Scientist: The target is a plasmid stabilization protein from unclassified Candidatus Omnitrophota.

Target sequence: MKKYQVYLTRTAQKDYDRIRDEKLRRGVNRVIEKIQEDPYQFKRLTGPLSYLHSAKTFSFRVLYQIHDKKLIIFVISIEHRKNVYRY

Starting minibinder: SSLDLYLFLKASGIKLDDEALERITSPEEFSALLSGATIFVFEFEQAVDSGKISDGEYRSAFARFFRVLRRYGRRSGYEPDVRIFHRLVFRQ

Folding the sequences together gives this model.
């Protein structure tokens, strides 16, 4: 069973820190746990950003990249779904 | 400038060659380039955090790399995607 390490970029860490509501934070934590368990279950973006996968909670979209050889997941952004426009 | 581009290409697995960047013609190839660029950002953030480089050195290197990436994006039709990439990895 593969075990991925999850790292947040500086921007993703700032995104996470801005979530003050504990219930919303727990929702984000749960989706990150799902990503860690099976990072390929969530769909990819299209076009030049297709190296990114998108996992959603009720309120947030989590964008991440899989570095399969090193068993690393890079979480790139954690954005409220109301603020996500075209990608 | 050339050193910063070299470090980026090494992280992405692409040989250092400005002409090699101009040969990228598909969304898949550009996606591979942006994948490497994201790893490059992460490695530089760790280097800044550990004191191996200054924040100013990181910002200068990224600015030069991003300028090259924007130039390519304009020529290839992927400028909107380059703008999204920049927003995703480098919000100040």
């Amino acid at each position: 069973m593969k075990k991925y390490q999850v790292y947040l970029t500086r921007t993703a860490q700032k995104d996470y820190d801005r979530i003050r509501d504990e219930k919303l934070r727990r929702g984000v934590n749960r989706v990150i746990e799902k990503i860690q368990e099976d990072p390929y279950q969530f769909k990819r973006l299209t076009g030049p950003l297709s190296y990114l996968h998108s996992a959603k909670t009720f309120s947030f979209r989590v964008l991440y990249q899989i570095h399969d050889k090193k068993l690393i997941i890079f979480v790139i952004s954690i954005e409220h779904r109301k603020n996500v426009y075209r990608y | 400038s050339s050193l910063d581009l070299y470090l980026f290409l090494k992280a992405s697995g692409i040989k250092l060659d400005d002409e090699a960047l101009e040969r990228i013609t598909s969304p898949e190839e550009f996606s591979a380039l942006l994948s490497g660029a994201t790893i490059f950002v992460f490695e530089f953030e760790q280097a800044v955090d550990s004191g191996k480089i200054s924040d100013g050195e990181y910002r200068s290197a990224f600015a030069r790399f991003f300028r090259v990436l924007r130039r390519y994006g304009r020529r290839s039709g992927y400028e909107p995607d380059v703008r999204i990439f920049h927003r995703l990895v480098f919000r100040q």

Colleague: Every structure and binding outcome here is computed, not measured.

Scientist: What happens with methionine in place of the binder's Asp81 and aspartate in place of Ile84? Asp81 touches target Pro48, and Ile84 touches target Leu49 and Tyr87.

Colleague: Predicted affinity is far lower, with no reliable placement of the binder. A carboxylate may suit that greasy patch badly, though either mutation could be responsible.

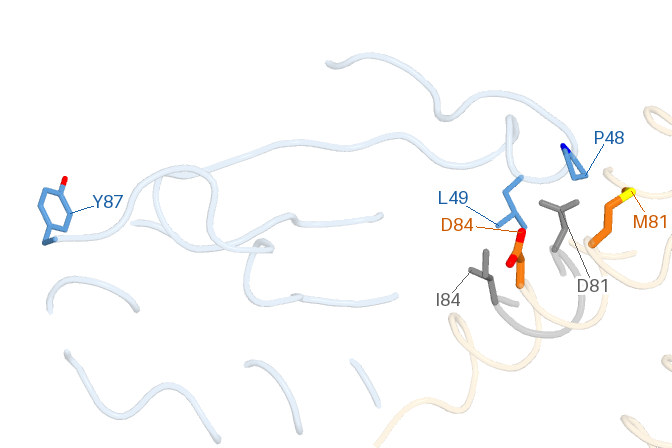
Aspartate at 84 and methionine at 81 near target Pro48, Leu49 and Tyr87, with old side chains gray, new ones orange and target residues blue. These views use one predicted model apiece and draw its polar contacts as dashes; the text goes by what most predictions agree on, which may be fewer bonds.

Scientist: Next come aspartate in place of Ser31, methionine in place of Glu45 and lysine in place of Arg91. On the target, Ser31 hydrogen-bonds to Ser50 and the Pro48 and Tyr51 backbones, Glu45 to Arg10's backbone, and Arg91 pairs with Asp15.

Colleague: This variant badly underperforms in silico, and its position is uncertain. Aspartate might repel the loop's backbone oxygens.

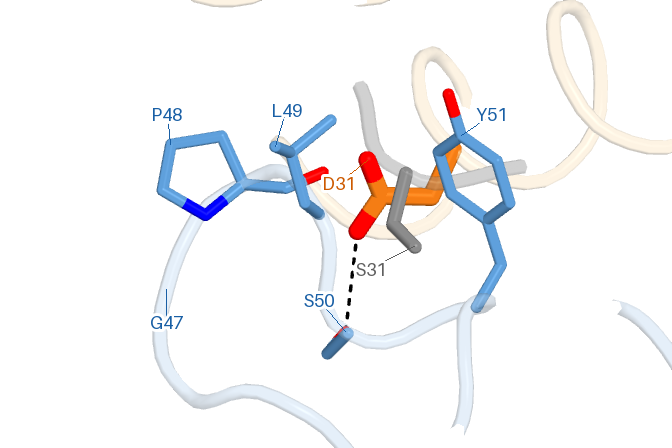
Aspartate at 31 beside the target loop from Gly47 to Tyr51.

Scientist: And methionine in place of Ser35, with leucine in place of Asp55? Ser35 touches target Tyr51 and hydrogen-bonds to Gln65; Asp55 forms a salt bridge with target Arg10.

Colleague: It comes out behind in the prediction. Met35 touches both neighbors without hydrogen bonding, and Leu55 loses the target. Those missing polar links probably matter.

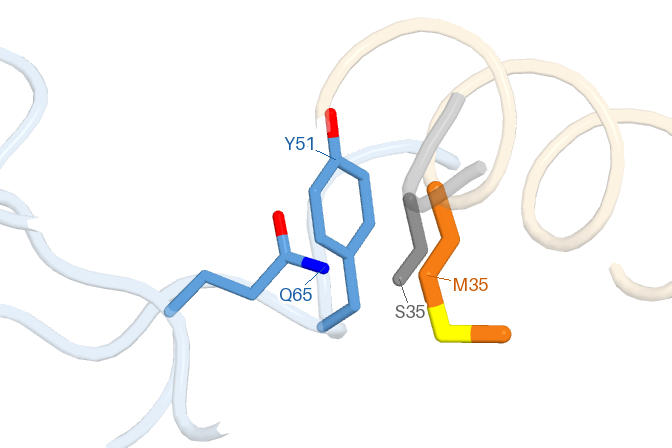
Methionine at 35 with target Tyr51 and Gln65.

Scientist: What about tryptophan in place of Phe42, glutamine in place of Asp49 and aspartate in place of Tyr78? The originals meet target Tyr7 and Phe74, Arg10, and Pro48, respectively.

Colleague: That is a much poorer predicted binder, with no trustworthy arrangement. Crowding, a lost salt bridge or charge beside the proline could each contribute.

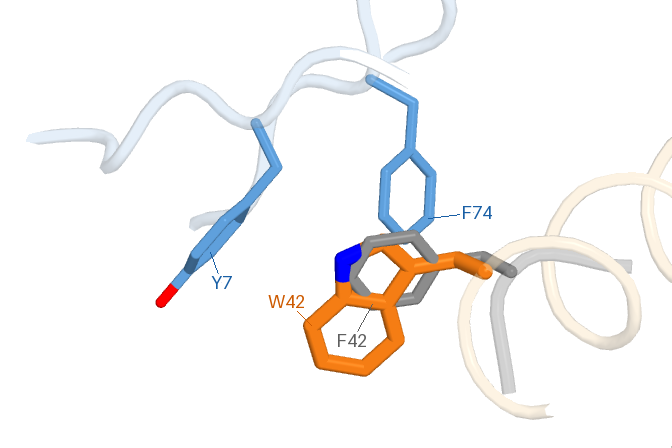
Tryptophan at 42 with target Tyr7 and Phe74.

Scientist: Take tyrosine in place of Phe30, which rests against target Pro48, plus asparagine in place of Ser35 and glutamine in place of Glu45, the partners of target Gln65 and Arg10.

Colleague: They are predicted to destabilize the complex severely. The chemical changes look mild, and without a dependable structure the cause is unclear.

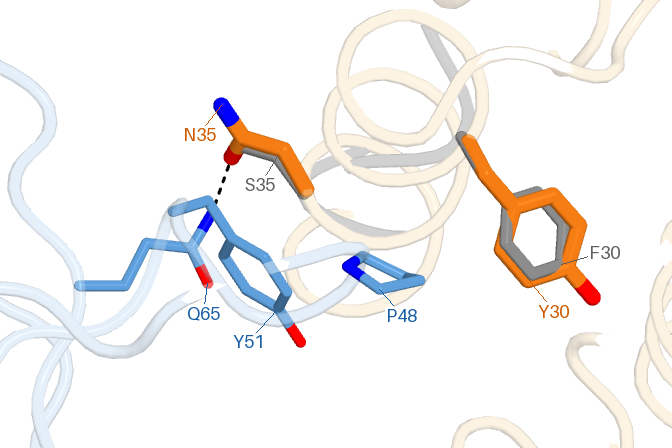
Asparagine at 35 and tyrosine at 30 near target Pro48, Tyr51 and Gln65.

Scientist: How about leucine in place of Ile39, against target His67, and glutamate in place of Asp81, against target Pro48?

Colleague: Predicted affinity hardly changes. Leu39 additionally reaches target Phe74, and Glu81 target Leu49, so similar side chains seem tolerated. The starting sequence remains the working design.

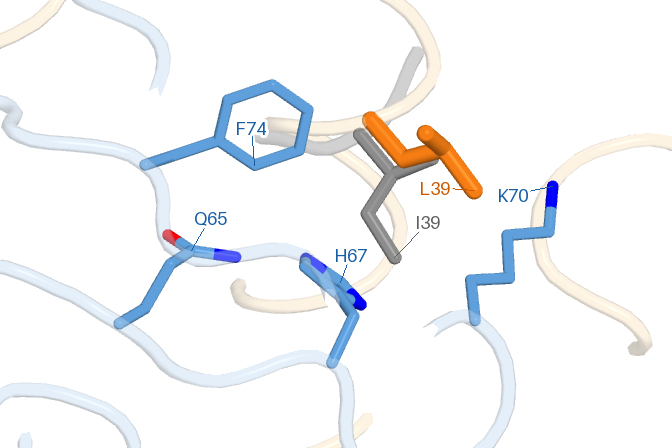
Leucine at 39 near target His67 and Phe74.

Scientist: Suppose we put alanine in place of Ser31, the target loop's hydrogen-bond partner, and isoleucine in place of Val48, which grazes target Arg10.

Colleague: The variant underperforms in silico. Ala31 still touches target Pro48 but makes no hydrogen bonds, while Ile48 remains peripheral. The missing hydroxyl is the likelier cause.

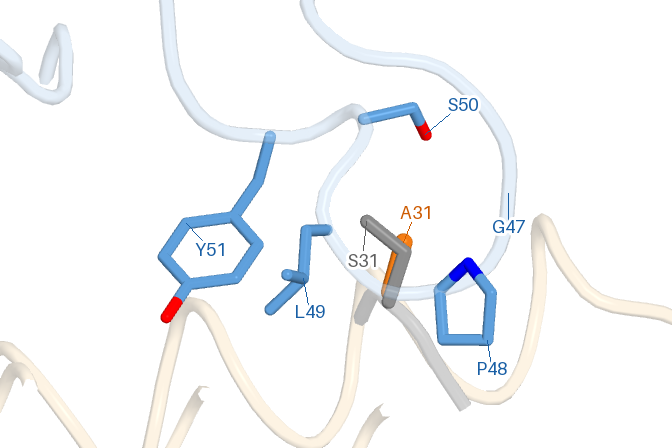
Alanine at 31 with target Pro48, Ser50 and Tyr51.

Scientist: Now arginine in place of Ser35, valine in place of Arg87 and methionine in place of Leu88. Ser35 bonds to target Gln65, Arg87 to target Glu79 and Tyr87, and Leu88 touches target Leu63 and Tyr87.

Colleague: It comes out far behind in the prediction. Met88 finds target Leu52, Leu63 and Ile76, but the salt bridge disappears and Arg35 keeps only the backbone bond to Gln65. The hydrophobic contacts apparently cannot compensate.

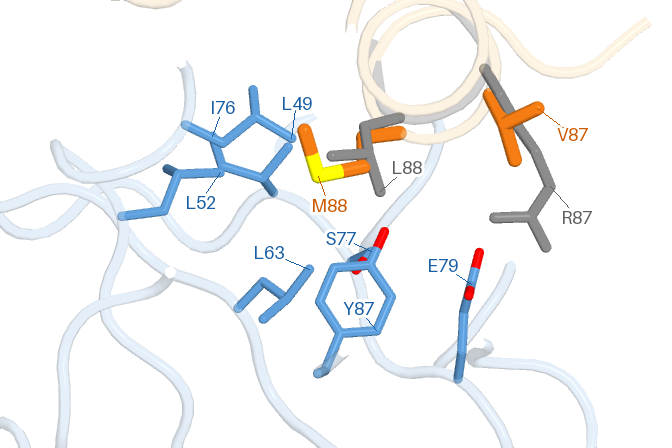
Methionine at 88 and valine at 87 near target Leu52, Leu63, Ile76 and Glu79.

Scientist: What of lysine in place of Leu34, phenylalanine in place of Tyr78 and phenylalanine in place of Leu88? Leu34 lies against target Pro48 and Tyr51, Tyr78 against Pro48, and Leu88 against Leu63 and Tyr87.

Colleague: Predicted affinity is much lower, and the binder has no convincing position. Burying lysine between rings could be costly, as could extra bulk at 88.

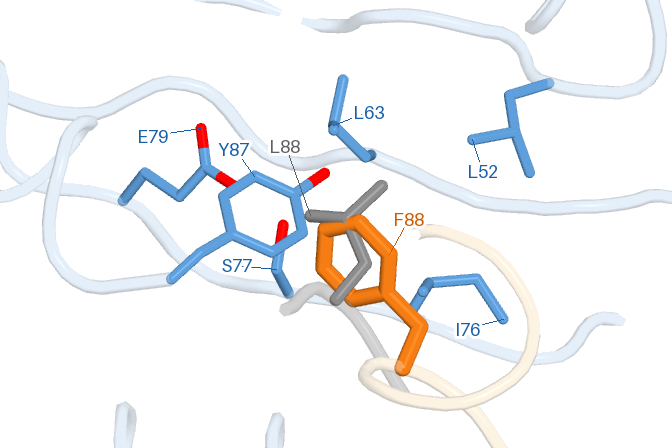
Phenylalanine at 88 near target Leu52, Leu63 and Ile76.

Scientist: Consider leucine in place of Ile84, asparagine in place of Leu88 and glutamine in place of Phe90. The first two share target Tyr87, while Phe90 brushes target Thr11.

Colleague: This is a far poorer predicted binder, and its docking is unresolved. I suspect polar asparagine beside target Leu63, but nothing isolates it.

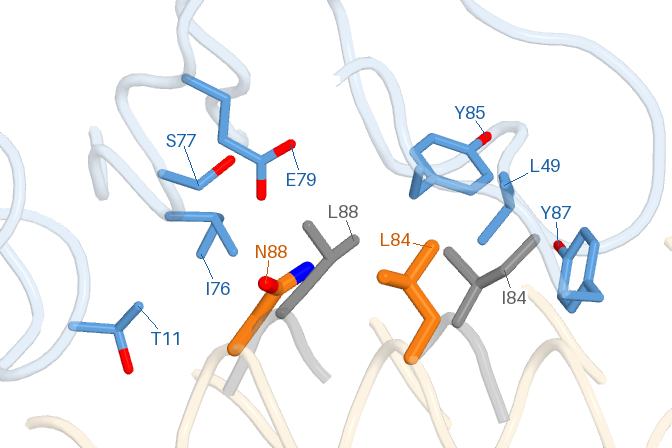
Asparagine at 88 and leucine at 84 near target Leu49, Ile76 and Tyr87.

Scientist: And methionine in place of Leu34, glutamine in place of Ser35 and threonine in place of Asp81? Together, the originals cover target Pro48, Tyr51 and Gln65.

Colleague: The combination is predicted to destabilize the complex. Met34 trades target Pro48 for Leu49, Thr81 touches both, and Gln35 makes no bond to target Gln65. Position 35 may need something small.

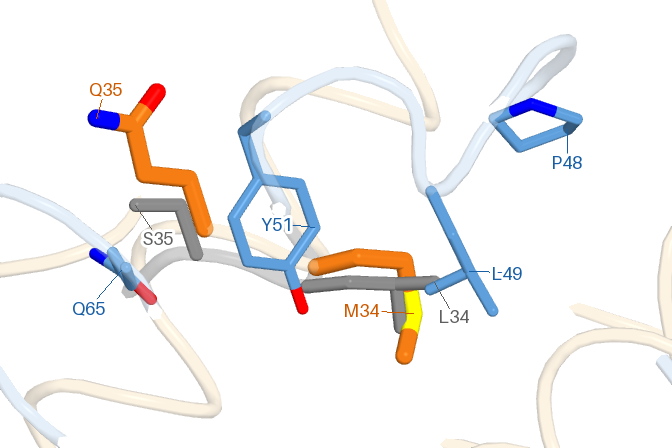
Methionine at 34 and glutamine at 35 with target Pro48, Leu49, Tyr51 and Gln65.

Scientist: Then aspartate in place of Val48, tryptophan in place of Tyr78 and isoleucine in place of Arg87? Val48 skims target Arg10, Tyr78 touches target Pro48, and Arg87 pairs with target Glu79.

Colleague: It underperforms heavily in silico, leaving no credible complex. Isoleucine cannot form that salt bridge, which may be part of the reason.

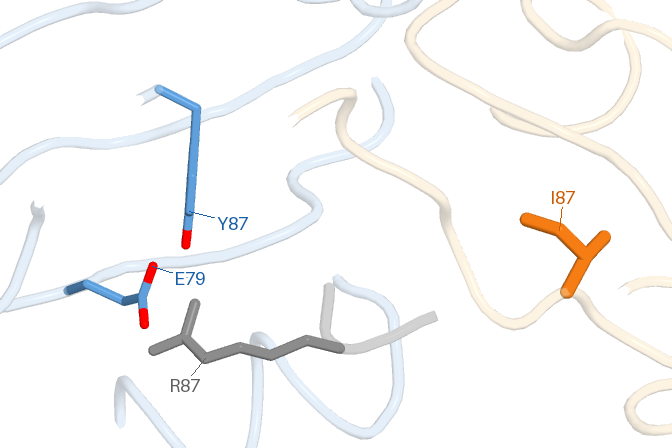
Isoleucine at 87, overlaid on the earlier design's pose, with target Glu79 and Tyr87.

Scientist: What about threonine in place of Ile39, beside target His67, and arginine in place of His86, which has no lasting target contact?

Colleague: That is a better predicted binder, and it becomes the working design. Thr39 only grazes target Gln65 and His67, Arg86 stays clear, and binder Val89 gains a backbone bond to target Thr11. Threonine may suit its polar neighbors, but neither mutation can take sole credit.

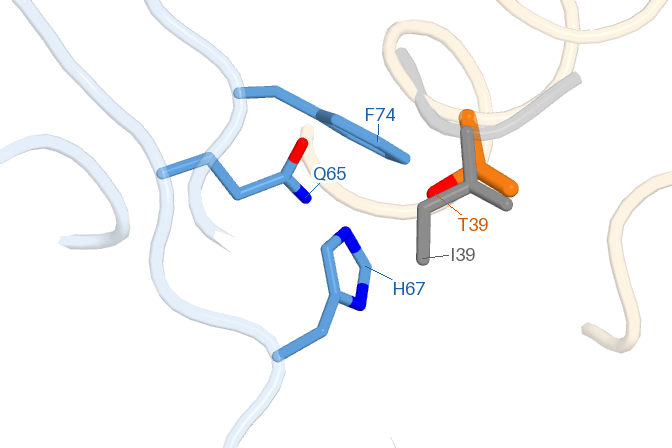
Threonine at 39 with target Gln65, His67 and Phe74.

Scientist: From there, methionine in place of Phe42, lysine in place of Ile84 and isoleucine in place of Phe85? Phe42 meets target Tyr7 and Phe74; the others lie near target Leu49.

Colleague: It comes out level in the prediction and isn't kept. Met42 retains both partners and adds target His67. Lys84 and Ile85 touch Leu49, though Lys84 nears the like-charged target Arg61 and binder Arg87 loses its salt bridge. Gains and losses may cancel.

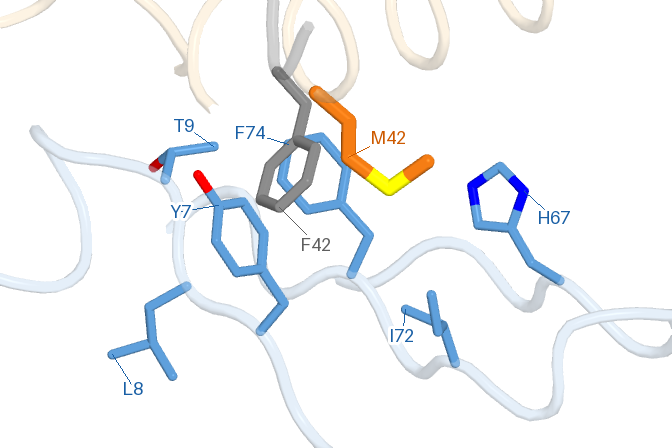
Methionine at 42 with target Tyr7, His67 and Phe74.

Scientist: Next, alanine in place of Leu21, alanine in place of Gly56 and leucine in place of Val89. Only Val89 holds the target, through its backbone bond to Thr11.

Colleague: Predicted affinity is higher, making this the working design. Leu89 keeps that bond, binder Leu34 gains one to target Tyr51, and Phe85 settles against target Leu49, although Pro27 loses its contacts. Neither alanine engages the target. Alanine at 56 and leucine at 89 might steady their helices.

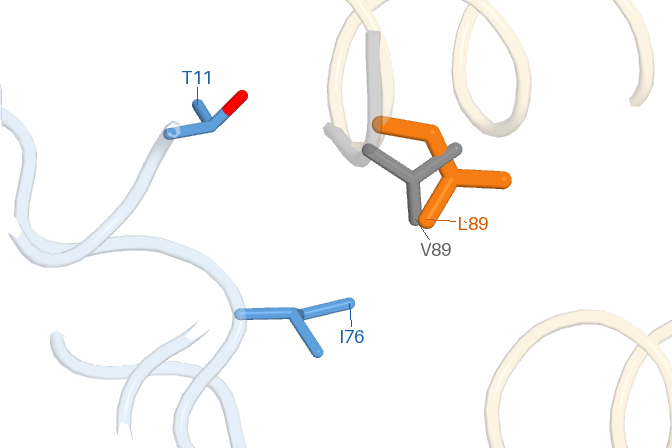
Leucine at 89 with target Thr11 and Ile76.

Scientist: How does it fare with histidine in place of Leu34, against target Pro48 and Tyr51, and isoleucine in place of Asp49, paired with target Arg10?

Colleague: It falls far behind in the prediction, without a reliable binding mode. Losing hydrophobic packing, a salt bridge or both could explain that.

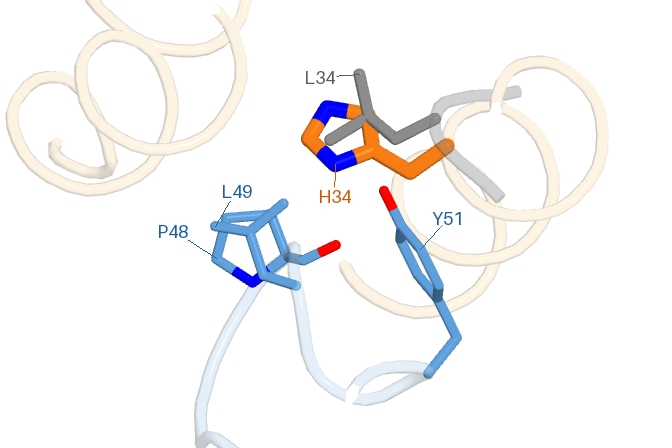
Histidine at 34 with target Pro48, Leu49 and Tyr51.

Scientist: And alanine in place of Val48, threonine in place of Ser54 and valine in place of Tyr72? Only Val48 touches the target, at Arg10.

Colleague: It performs about equally in silico, so the working design stands. Ala48 just skims Arg10 and the others remain off the interface, suggesting these positions are forgiving.

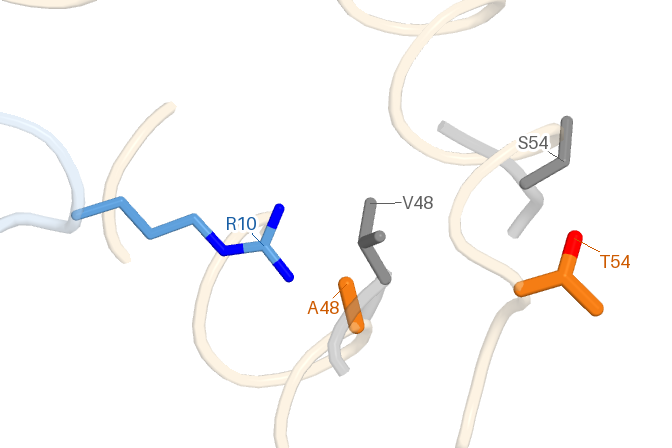
Alanine at 48 and threonine at 54 with target Arg10.

Scientist: What about alanine in place of Phe30, against target Pro48, and valine in place of Phe65, which is off the interface?

Colleague: That makes a poorer predicted binder. Ala30 still touches Pro48, but binder Ser31 swaps its bond to that backbone for bonds to target Ser50 and Tyr51. Removing the rings may loosen the binder's own packing.

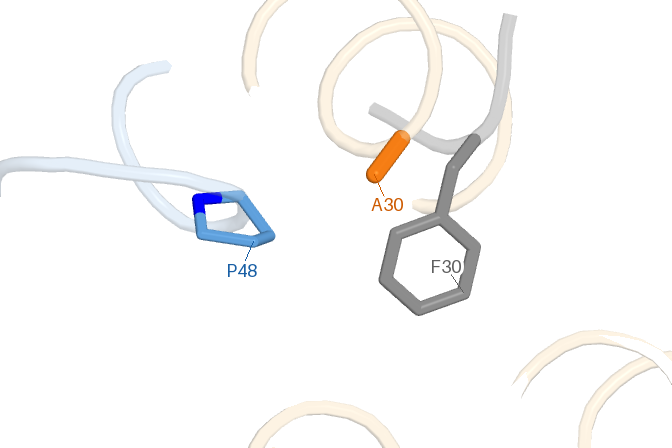
Alanine at 30 with target Pro48.

Scientist: Take phenylalanine in place of Thr38, tyrosine in place of Thr39 and glutamate in place of Arg87. In the working design, Thr38 hydrogen-bonds to target Tyr51, Thr39 to target Gln65 and His67, and Arg87 pairs with target Glu79.

Colleague: These are predicted to destabilize the complex greatly. Phe38 touches target Tyr51 and Ile76, and Tyr39 bonds to target Lys70, but the threonines' hydrogen bonds and Arg87's salt bridge vanish. Target Glu79 may also repel Glu87.

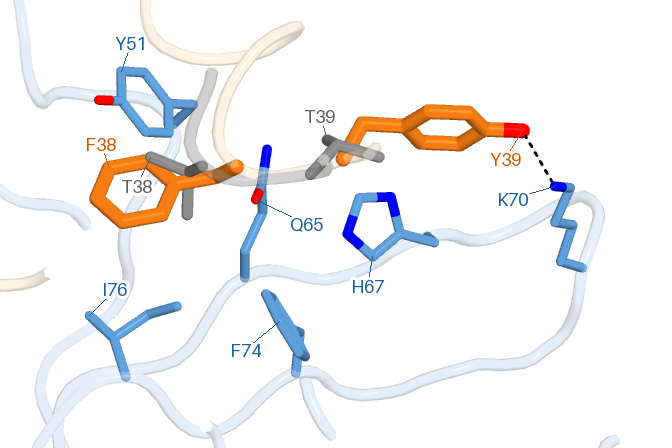
Phenylalanine at 38 and tyrosine at 39 near target Tyr51, Gln65, His67 and Lys70.

Scientist: Which design is best overall?

Colleague: The working design, carrying Ala21, Thr39, Ala56, Arg86 and Leu89. It outperforms the start in silico, with a confidently modelled interface.

Final sequence: SSLDLYLFLKASGIKLDDEAAERITSPEEFSALLSGATTFVFEFEQAVDSGKISDAEYRSAFARFFRVLRRYGRRSGYEPDVRIFRRLLFRQ

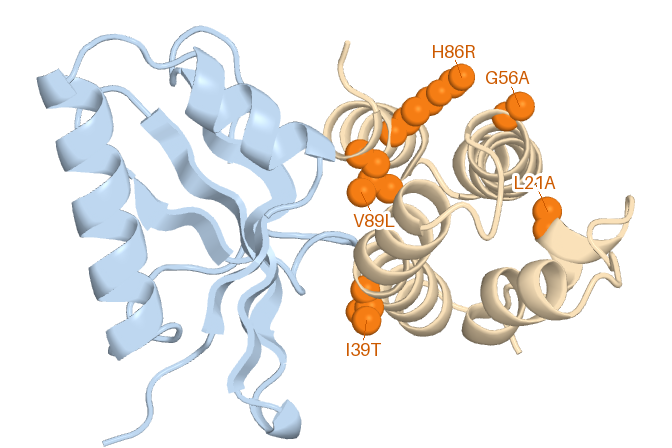
The final complex, with the target pale blue, the binder pale orange and side chains that differ from the start as orange spheres.

Scientist: So what does this target want?

Colleague: Mutations came in groups, so single assignments are tentative. The predictions favor small hydroxyl side chains along the binder's third helix: Ser31 at the target's Pro48 loop, and Ser35, Thr38 and Thr39 facing target Tyr51, Gln65 and His67.

They favor hydrophobic packing around these: Phe30, Leu34 and Tyr78 against target Pro48, phenylalanine or methionine at 42 against target Tyr7 and Phe74, and Leu88 against target Leu63 and Ile76. Complementary charges complete the interface, with Glu45, Asp49 and Asp55 by target Arg10, and Arg87 and Arg91 by target Glu79 and Asp15.

They disfavor larger residues at 35, loss of the hydroxyl at 31, polar replacements at 34 or 88, and nonpolar or oppositely charged replacements for the salt-bridging residues.